The nanobody covered a patch of strands and loops on a ricin-type beta-trefoil lectin protein from Pseudomonadota. Phenylalanine, leucine and methionine side chains gave this surface its hydrophobic character, with lysines, glutamines and aspartates nearby. All structures and outcomes described here came from model predictions, and none from experiment.

Target sequence: MEFVAGKKYKIVNRDSKRVLADSGGKLIVYDGPDQPDQYWFVLDFGAQGYRLMNAVHLGAVIADSGGNPIAYQGPDQPDQYWNIYLDGDGYILRCRPSGDALADVNGLRVSPASGGVQSNQHWLFV

Starting nanobody: QVQLQESGGGLVQAGGSLRLSCAASGSSISDYLVGWYRQAPGKQREFVAISYEERTGYAGSVKGRFTISRDNAKNTVYLQMNSLEPEDTAVYYCNVRTEEDQYWGQGTQVTVSA

The predicted pose of the binder on its target:
Amino acid sequence: MEFVAGKKYKIVNRDSKRVLADSGGKLIVYDGPDQPDQYWFVLDFGAQGYRLMNAVHLGAVIADSGGNPIAYQGPDQPDQYWNIYLDGDGYILRCRPSGDALADVNGLRVSPASGGVQSNQHWLFV
Amino acid sequence: QVQLQESGGGLVQAGGSLRLSCAASGSSISDYLVGWYRQAPGKQREFVAISYEERTGYAGSVKGRFTISRDNAKNTVYLQMNSLEPEDTAVYYCNVRTEEDQYWGQGTQVTVSA
């Protein structure tokens, strides 16, 4: 599925059903009521990959800080770019420098997927 | 369909200012995500500034020096660039993201001399 350029998406873990949110500058997974900080623009940079920008905290993007996913507002850097592709009915988000994938493992992690993706590394864009 | 045309680039000394304009045609951009991006030689395109509804966001390297604004009546987006540094030298691109597609301008060159 191609992402709609101007659409805001909720990014939902397929296993946990928790939603990515930028809660006051902290990137979390959340299972409570719908809130504006749970929406993200999927920004297509072609060969560079995608950036995921919070729709309320403009400028904040999902970044992989050494295996720790964060909502980052700072200089543009490679760990803010993701390869996003379908694997079955869920999307895998691999950070460009590491190739590691965003997961919900009782909390957010960017974890290895070189031996194959795990179920908790699948996300739905709604 | 949206067509974008940037203008206002040029050569400026460090510490100077420029104002970039991005005139949109074909459709109103008032409800959409609009932004400015830049690409220096040998580097990847990078985020500069973004505007959505009443909110704005900036890359850390330009915050406090650059200001994105809109004139919805003119269907135009602006980037006011103050306290320019040689590291700001790049081709600057306007971008609009609608529910159908994204659109890029042709780019305008900004060159900041020491």

Numbering runs sequentially along each chain, without an antibody scheme. In the starting model, the binder's Leu33, Ile50 and Tyr52 lay over target Phe41, Met53 and Leu58, while CDR3 ran beside target Ala5, Gly6 and Leu43. Every replacement was made in the binder and compared with the working design, the best one up to that round.

## Round 1: CDR2 position 54

With p.Glu54Gly, predicted affinity was essentially unchanged. Neither the glutamate nor the glycine made a lasting contact with the target, so the acidic side chain apparently contributed little. The starting sequence remained the working design.

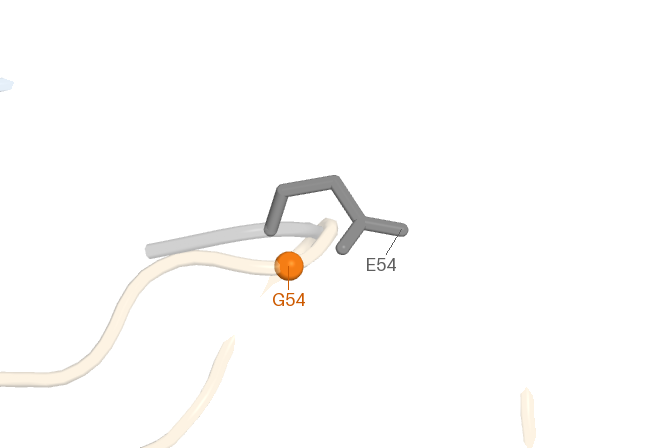
Close-up of p.Glu54Gly, with no target residue near enough to draw; close-ups show the old side chain in gray, the new one in orange and target residues in blue. Throughout, dashed lines are the polar contacts of just the one model drawn; the description keeps to bonds found in a majority of the models.

## Round 2: CDR3 position 101

The replacement p.Asp101Gly also left predicted binding about the same. Both residues only grazed target Ala5. Binder Tyr58 gained a backbone hydrogen bond to target Gln73, without evident benefit, and the glycine was not kept.

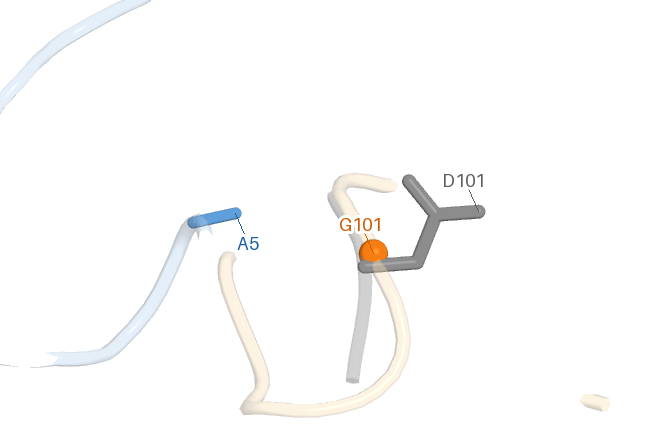
Position 101 in p.Asp101Gly, beside target Ala5.

## Round 3: positions 50 and 97

Together, p.Ile50Leu + p.Arg97His were predicted to strengthen binding, and both entered the working design. Leu50 in CDR2 rested on target Met53 and Leu58, as isoleucine had, and His97 in CDR3 kept the arginine's contacts with target Ala5 and Leu43. Elsewhere, binder Tyr58 gained a backbone hydrogen bond to target Gln73, and binder Gln44 lost its packing against target Gln48.

Leucine may have fitted the hydrophobic surface better, or a smaller, mostly neutral residue may have suited position 97. The effects could not be separated.

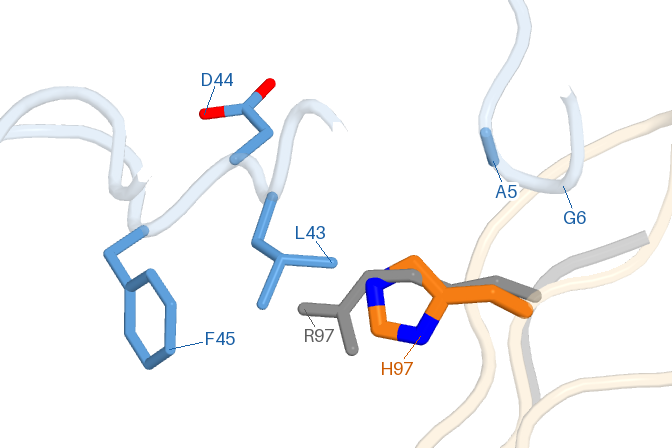
The p.Arg97His replacement among target Ala5, Gly6, Leu43, Asp44 and Phe45.

## Round 4: CDR1 position 33

Predicted affinity was lower for p.Leu33Met, which was discarded. Leucine had bridged target Phe41 and Met53, whereas methionine retained only Phe41. Despite some new framework contacts, binder Tyr52 lost target Leu58, and binder Tyr58 and Thr98 each lost a backbone hydrogen bond. Methionine is also hydrophobic, so leucine's particular shape was probably what mattered.

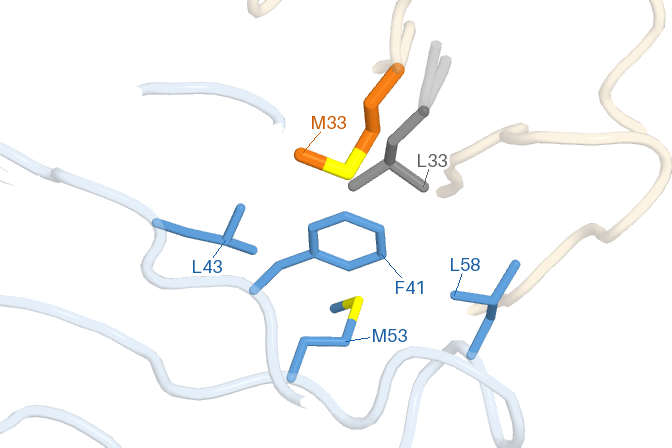
The p.Leu33Met replacement with target Phe41, Leu43, Met53 and Leu58.

## Round 5: CDR3 position 97

The change p.His97Asn was predicted to improve binding and was carried forward. Asparagine stayed against target Ala5 but gave up Leu43, and binder Gln102 lost its hydrogen bond to the backbone of target Asp44. These losses did not explain the gain. One possibility is that a compact polar side chain was easier to accommodate beside the target's N-terminal segment.

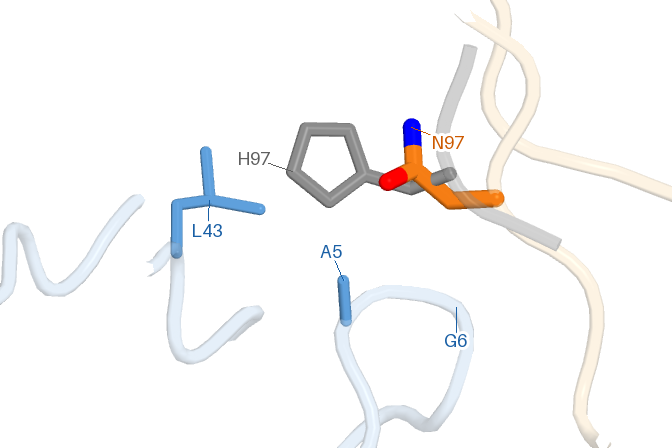
The p.His97Asn replacement near target Ala5, Gly6 and Leu43.

## Round 6: positions 52, 58 and 97

The combination p.Tyr52Phe + p.Tyr58Leu + p.Asn97Arg was predicted to impair binding and was dropped. Phe52 still lay against target Lys8, Phe41 and Leu58, but without the hydroxyl it lost the hydrogen bond to Lys8. Leu58 of the binder made a backbone hydrogen bond to target Gln73, and Arg97 added target Leu43 to its Ala5 contact. The missing hydroxyl and the bulkier residue at 97 were both plausible costs, though neither was isolated.

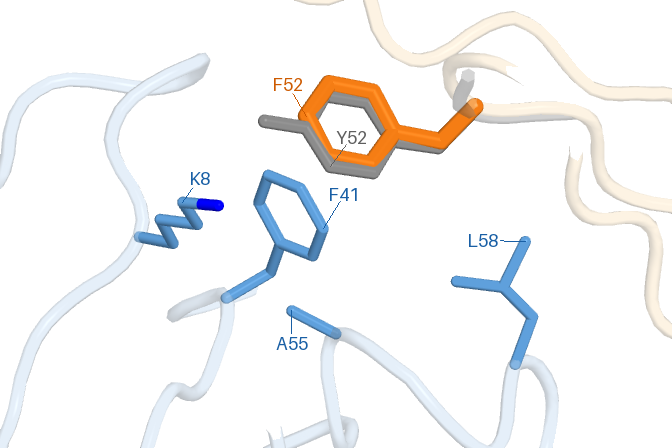
The p.Tyr52Phe replacement with target Lys8, Phe41, Ala55 and Leu58.

## Round 7: CDR2 position 56

For p.Thr56Tyr, predicted affinity was lower, so threonine stayed. Both side chains merely brushed target Leu58. The large ring found no new packing, and the contacts offered no clear reason for the decline.

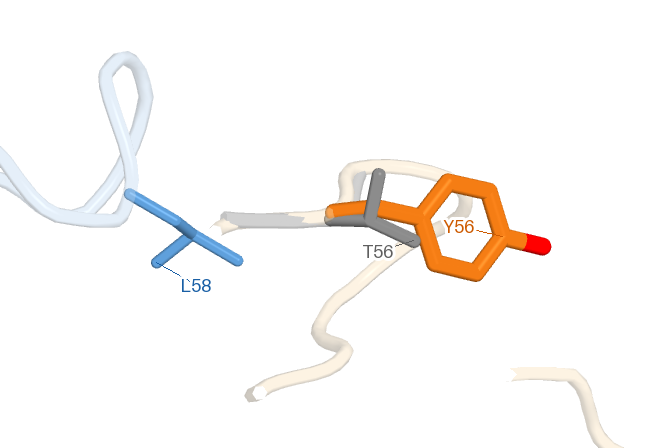
The p.Thr56Tyr replacement next to target Leu58.

## Round 8: CDR2 position 55

Introducing p.Arg55Ser was predicted to weaken binding, and the working design kept arginine. That side chain had lain across target Val56 and Leu58, while serine reached only Leu58. Arginine's long aliphatic stem can cover hydrophobic residues while leaving its charge in water, which was probably its role on this loop.

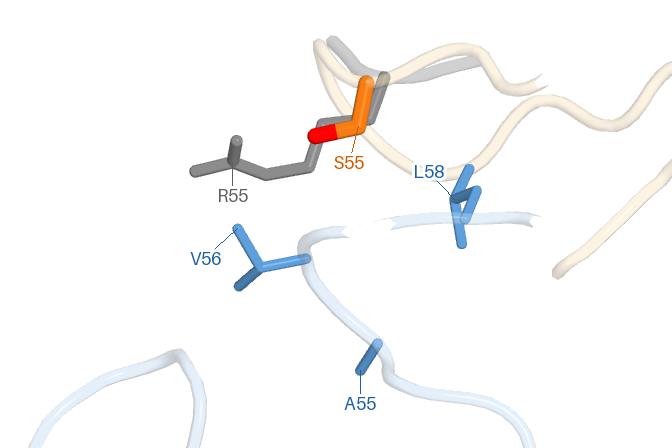
The p.Arg55Ser replacement beside target Ala55, Val56 and Leu58.

## Round 9: positions 58 and 98

Predicted affinity was far lower with p.Tyr58Trp + p.Thr98Pro, and neither was kept. Like the residues they replaced, Trp58 only skimmed target Gln73 and Pro98 only skimmed target Val4 and Gly6. Binder Phe47 even gained a contact with target Met53, so the contacts did not account for the drop. Proline may have distorted CDR3, but the tryptophan could also have been responsible.

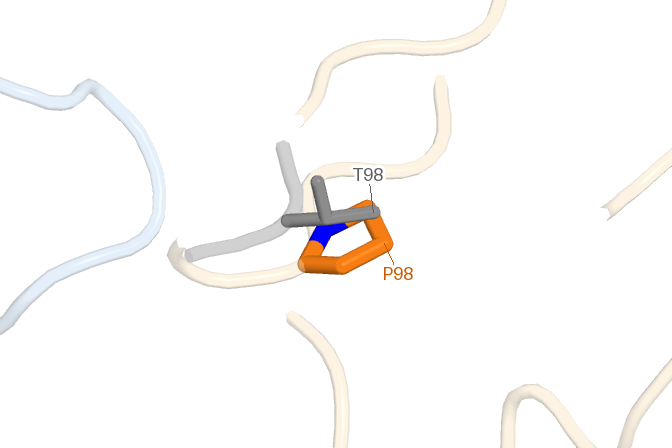
Close-up of p.Thr98Pro, with no target residue within drawing range.

## Round 10: positions 33 and 97

The pair p.Leu33Ile + p.Asn97Leu was predicted to weaken binding and was set aside. Ile33 kept target Phe41 but lost Met53, just as methionine had. Leu97 touched target Leu43 as well as Ala5. Meanwhile, binder Tyr52 lost its hydrogen bond to target Lys8 and its packing against Lys8 and Leu58. The resemblance to round 4 suggested a poorer fit at 33, although Leu97 may have contributed.

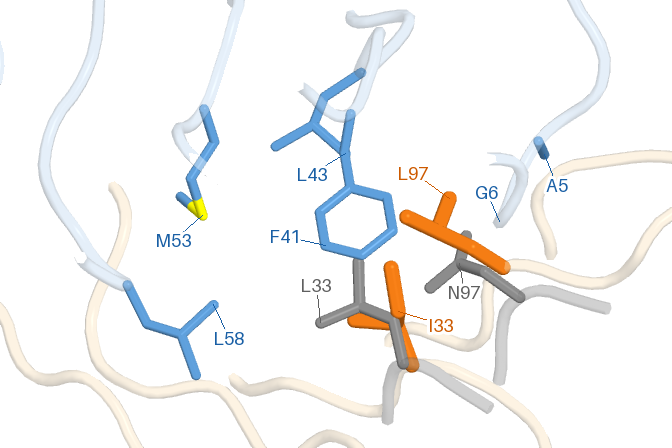
The p.Leu33Ile + p.Asn97Leu pair with target Ala5, Gly6, Phe41, Leu43, Met53 and Leu58.

## Round 11: CDR3 position 98

With p.Thr98Asn, predicted affinity fell, and threonine was retained. Asparagine turned a marginal contact with target Val4 and Gly6 into a hydrogen bond between its backbone and that of Gly6, and several contacts appeared elsewhere. However, binder Tyr52 lost both its hydrogen bond to target Lys8 and its contact with target Leu58. The local gain may have come at the expense of CDR2.

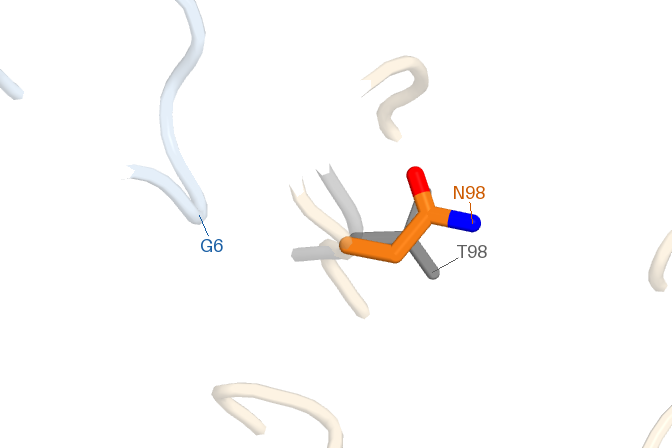
The p.Thr98Asn replacement beside target Gly6.

## Round 12: position 98 again

The replacement p.Thr98Glu was predicted to impair binding severely and was rejected. Glutamate made no persistent target contact, but losing threonine's light touch on target Val4 and Gly6 hardly explained so large an effect. Since every variant altered here fared worse, the small, beta-branched threonine may have helped shape CDR3.

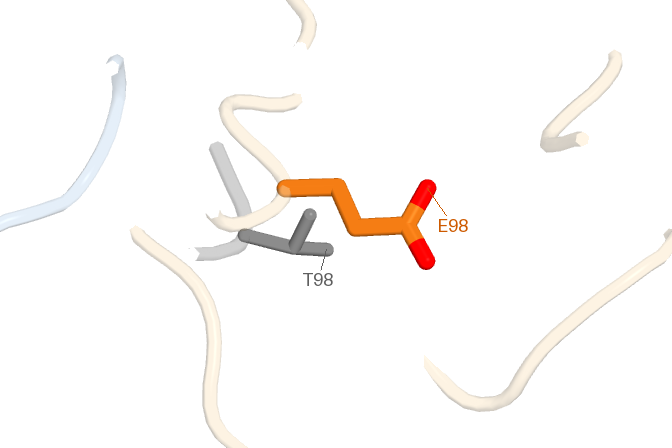
Close-up of p.Thr98Glu, with no target residue near enough to show.

## Round 13: CDR2 position 58

Predicted affinity was higher with p.Tyr58Asp, which joined the working design. Tyrosine had been at the fringe of target Gln73, whereas aspartate formed both backbone and side-chain hydrogen bonds with it. A carboxylate is a good acceptor for a glutamine amide, which may explain the gain. Binder Phe47 also picked up target Met53 and binder Glu99 picked up target Lys7, although binder Tyr52 and Arg55 both came away from target Leu58.

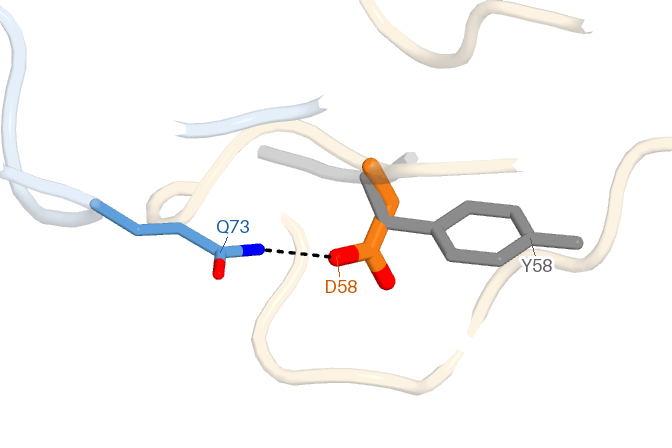
The p.Tyr58Asp replacement with target Gln73.

## Round 14: CDR3 position 99

The substitution p.Glu99Asp was predicted to weaken binding and was not adopted. Glutamate had rested against target Lys7, while aspartate only grazed target Val4, Gly6 and Lys7. Binder Gln102 also lost target Ala5, though binder Tyr52 regained target Leu58. In this version of the design, the shorter acid apparently could not reach the lysine well.

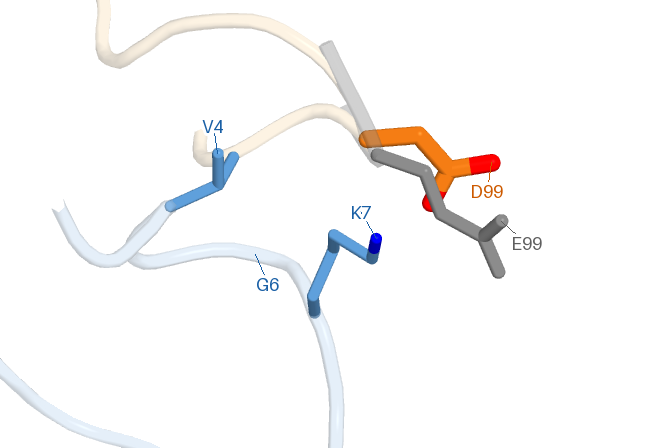
The p.Glu99Asp replacement near target Val4, Gly6 and Lys7.

## Round 15: CDR1 position 32

For p.Tyr32Asp, predicted affinity dropped sharply, so tyrosine stayed. Neither residue held a contact with the target. Elsewhere, binder Phe47 lost target Arg51 and Met53, while binder Tyr52 and Arg55 regained target Leu58 and binder Thr98 bonded to the backbone of target Gly6. These mixed shifts did not explain the size of the loss. The aromatic ring may have supported the binder's own loops.

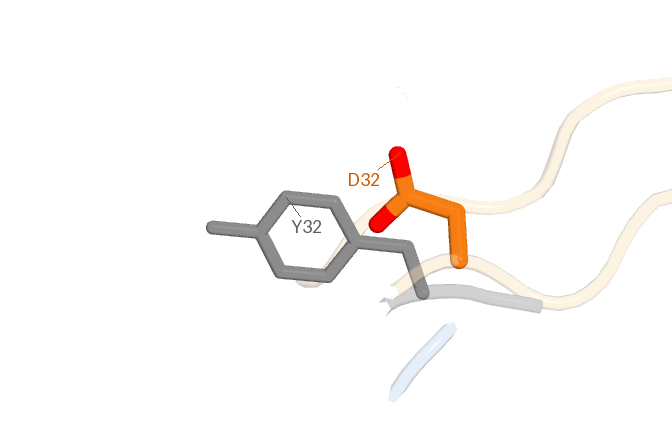
Close-up of p.Tyr32Asp, with no target residue close enough to appear.

## Round 16: positions 58, 99 and 101

The set p.Asp58Tyr + p.Glu99Asp + p.Asp101Gly was predicted to strengthen binding and became the working design. Restoring Tyr58 gave up the hydrogen bonds to target Gln73. Asp99 now settled against target Lys7, and Gly101 lightly touched target Val4 and Ala5, where aspartate had made no lasting contact.

Binder Leu33 gained target Leu43, and binder Leu50 and Tyr52 gained target Leu58. Binder Phe47 lost target Arg51 and Met53, but a close approach between two negative charges, binder Glu46 and target Asp76, also disappeared.

In earlier designs, Asp99 alone had lowered predicted affinity, Gly101 alone had been neutral, and Tyr58 had trailed Asp58. The benefit therefore seemed to depend on context. Perhaps glycine's flexibility let the shorter acid reach the lysine.

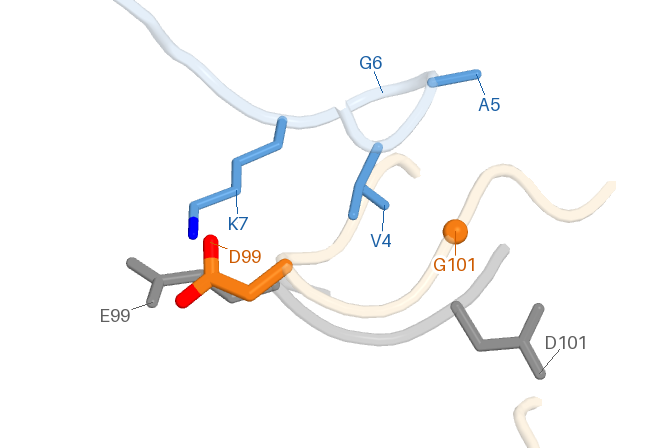
The p.Glu99Asp + p.Asp101Gly replacements beside target Val4, Ala5, Gly6 and Lys7.

## Round 17: positions 97 and 99

Combining p.Asn97Leu + p.Asp99Lys was predicted to weaken binding greatly, and both were discarded. Leu97 added target Phe41 to the asparagine's contacts with Gly6 and Leu43. Lys99 lost target Lys7 and only brushed Val4 and Ala5. Although the framework made some new contacts, binder Leu33, Tyr37 and Gln44 lost target Leu43, Phe45 and Gln48, respectively. Repulsion between the lysines and crowding by Leu97 were both possible causes.

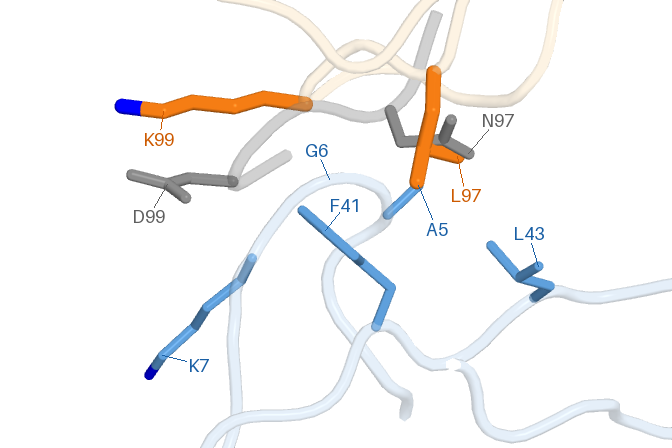
The p.Asn97Leu + p.Asp99Lys pair with target Ala5, Gly6, Lys7, Phe41 and Leu43.

## What the predictions favored

The best design came from round 16 and carried p.Ile50Leu + p.Arg97Asn + p.Glu99Asp + p.Asp101Gly relative to the start. Its predicted affinity was far higher than that of the starting nanobody, and its interface was modelled with confidence.

Final nanobody: QVQLQESGGGLVQAGGSLRLSCAASGSSISDYLVGWYRQAPGKQREFVALSYEERTGYAGSVKGRFTISRDNAKNTVYLQMNSLEPEDTAVYYCNVNTDEGQYWGQGTQVTVSA

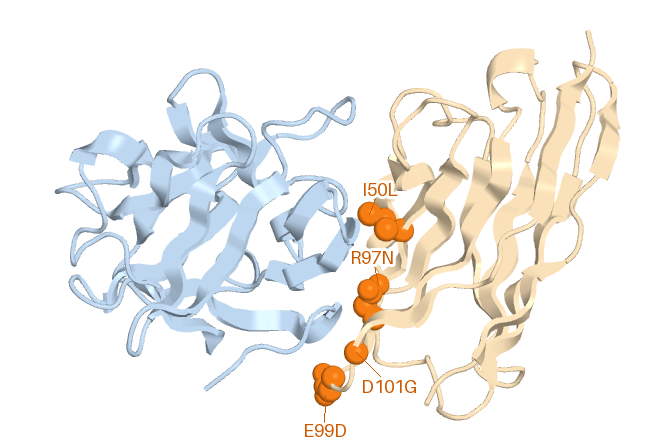
The whole final complex, with the target in pale blue, the binder in pale orange and side chains differing from the start as orange spheres.

The predictions favored close cover of the target's hydrophobic patch. Binder Leu33 spanned target Phe41, Leu43 and Met53, and binder Leu50 met target Met53 and Leu58. Binder Tyr52 supplied a ring for target Phe41 and Leu58 and a hydroxyl for Lys8, while the long Arg55 covered target Val56 and Leu58. The framework extended the interface, with Tyr37 and Trp104 on target Phe45 and Gln44 hydrogen-bonded to target Gln48.

In CDR3, the models preferred a compact polar Asn97, threonine at 98 and an acid at 99 facing target Lys7, with aspartate succeeding in the design that also had Gly101. Binder Gln102 secured this loop to the backbone of target Ala5 and Asp44. Hydrogen bonds from binder Asp58 to target Gln73 accompanied one gain but were dispensable.

The predictions argued against swapping binder Leu33 for other hydrophobic residues, shortening Arg55, putting tyrosine at 56, replacing Thr98 or making Tyr32 acidic. Bulkier residues at 97 and lysine at 99 also looked unfavorable, although much of that evidence came from combined replacements.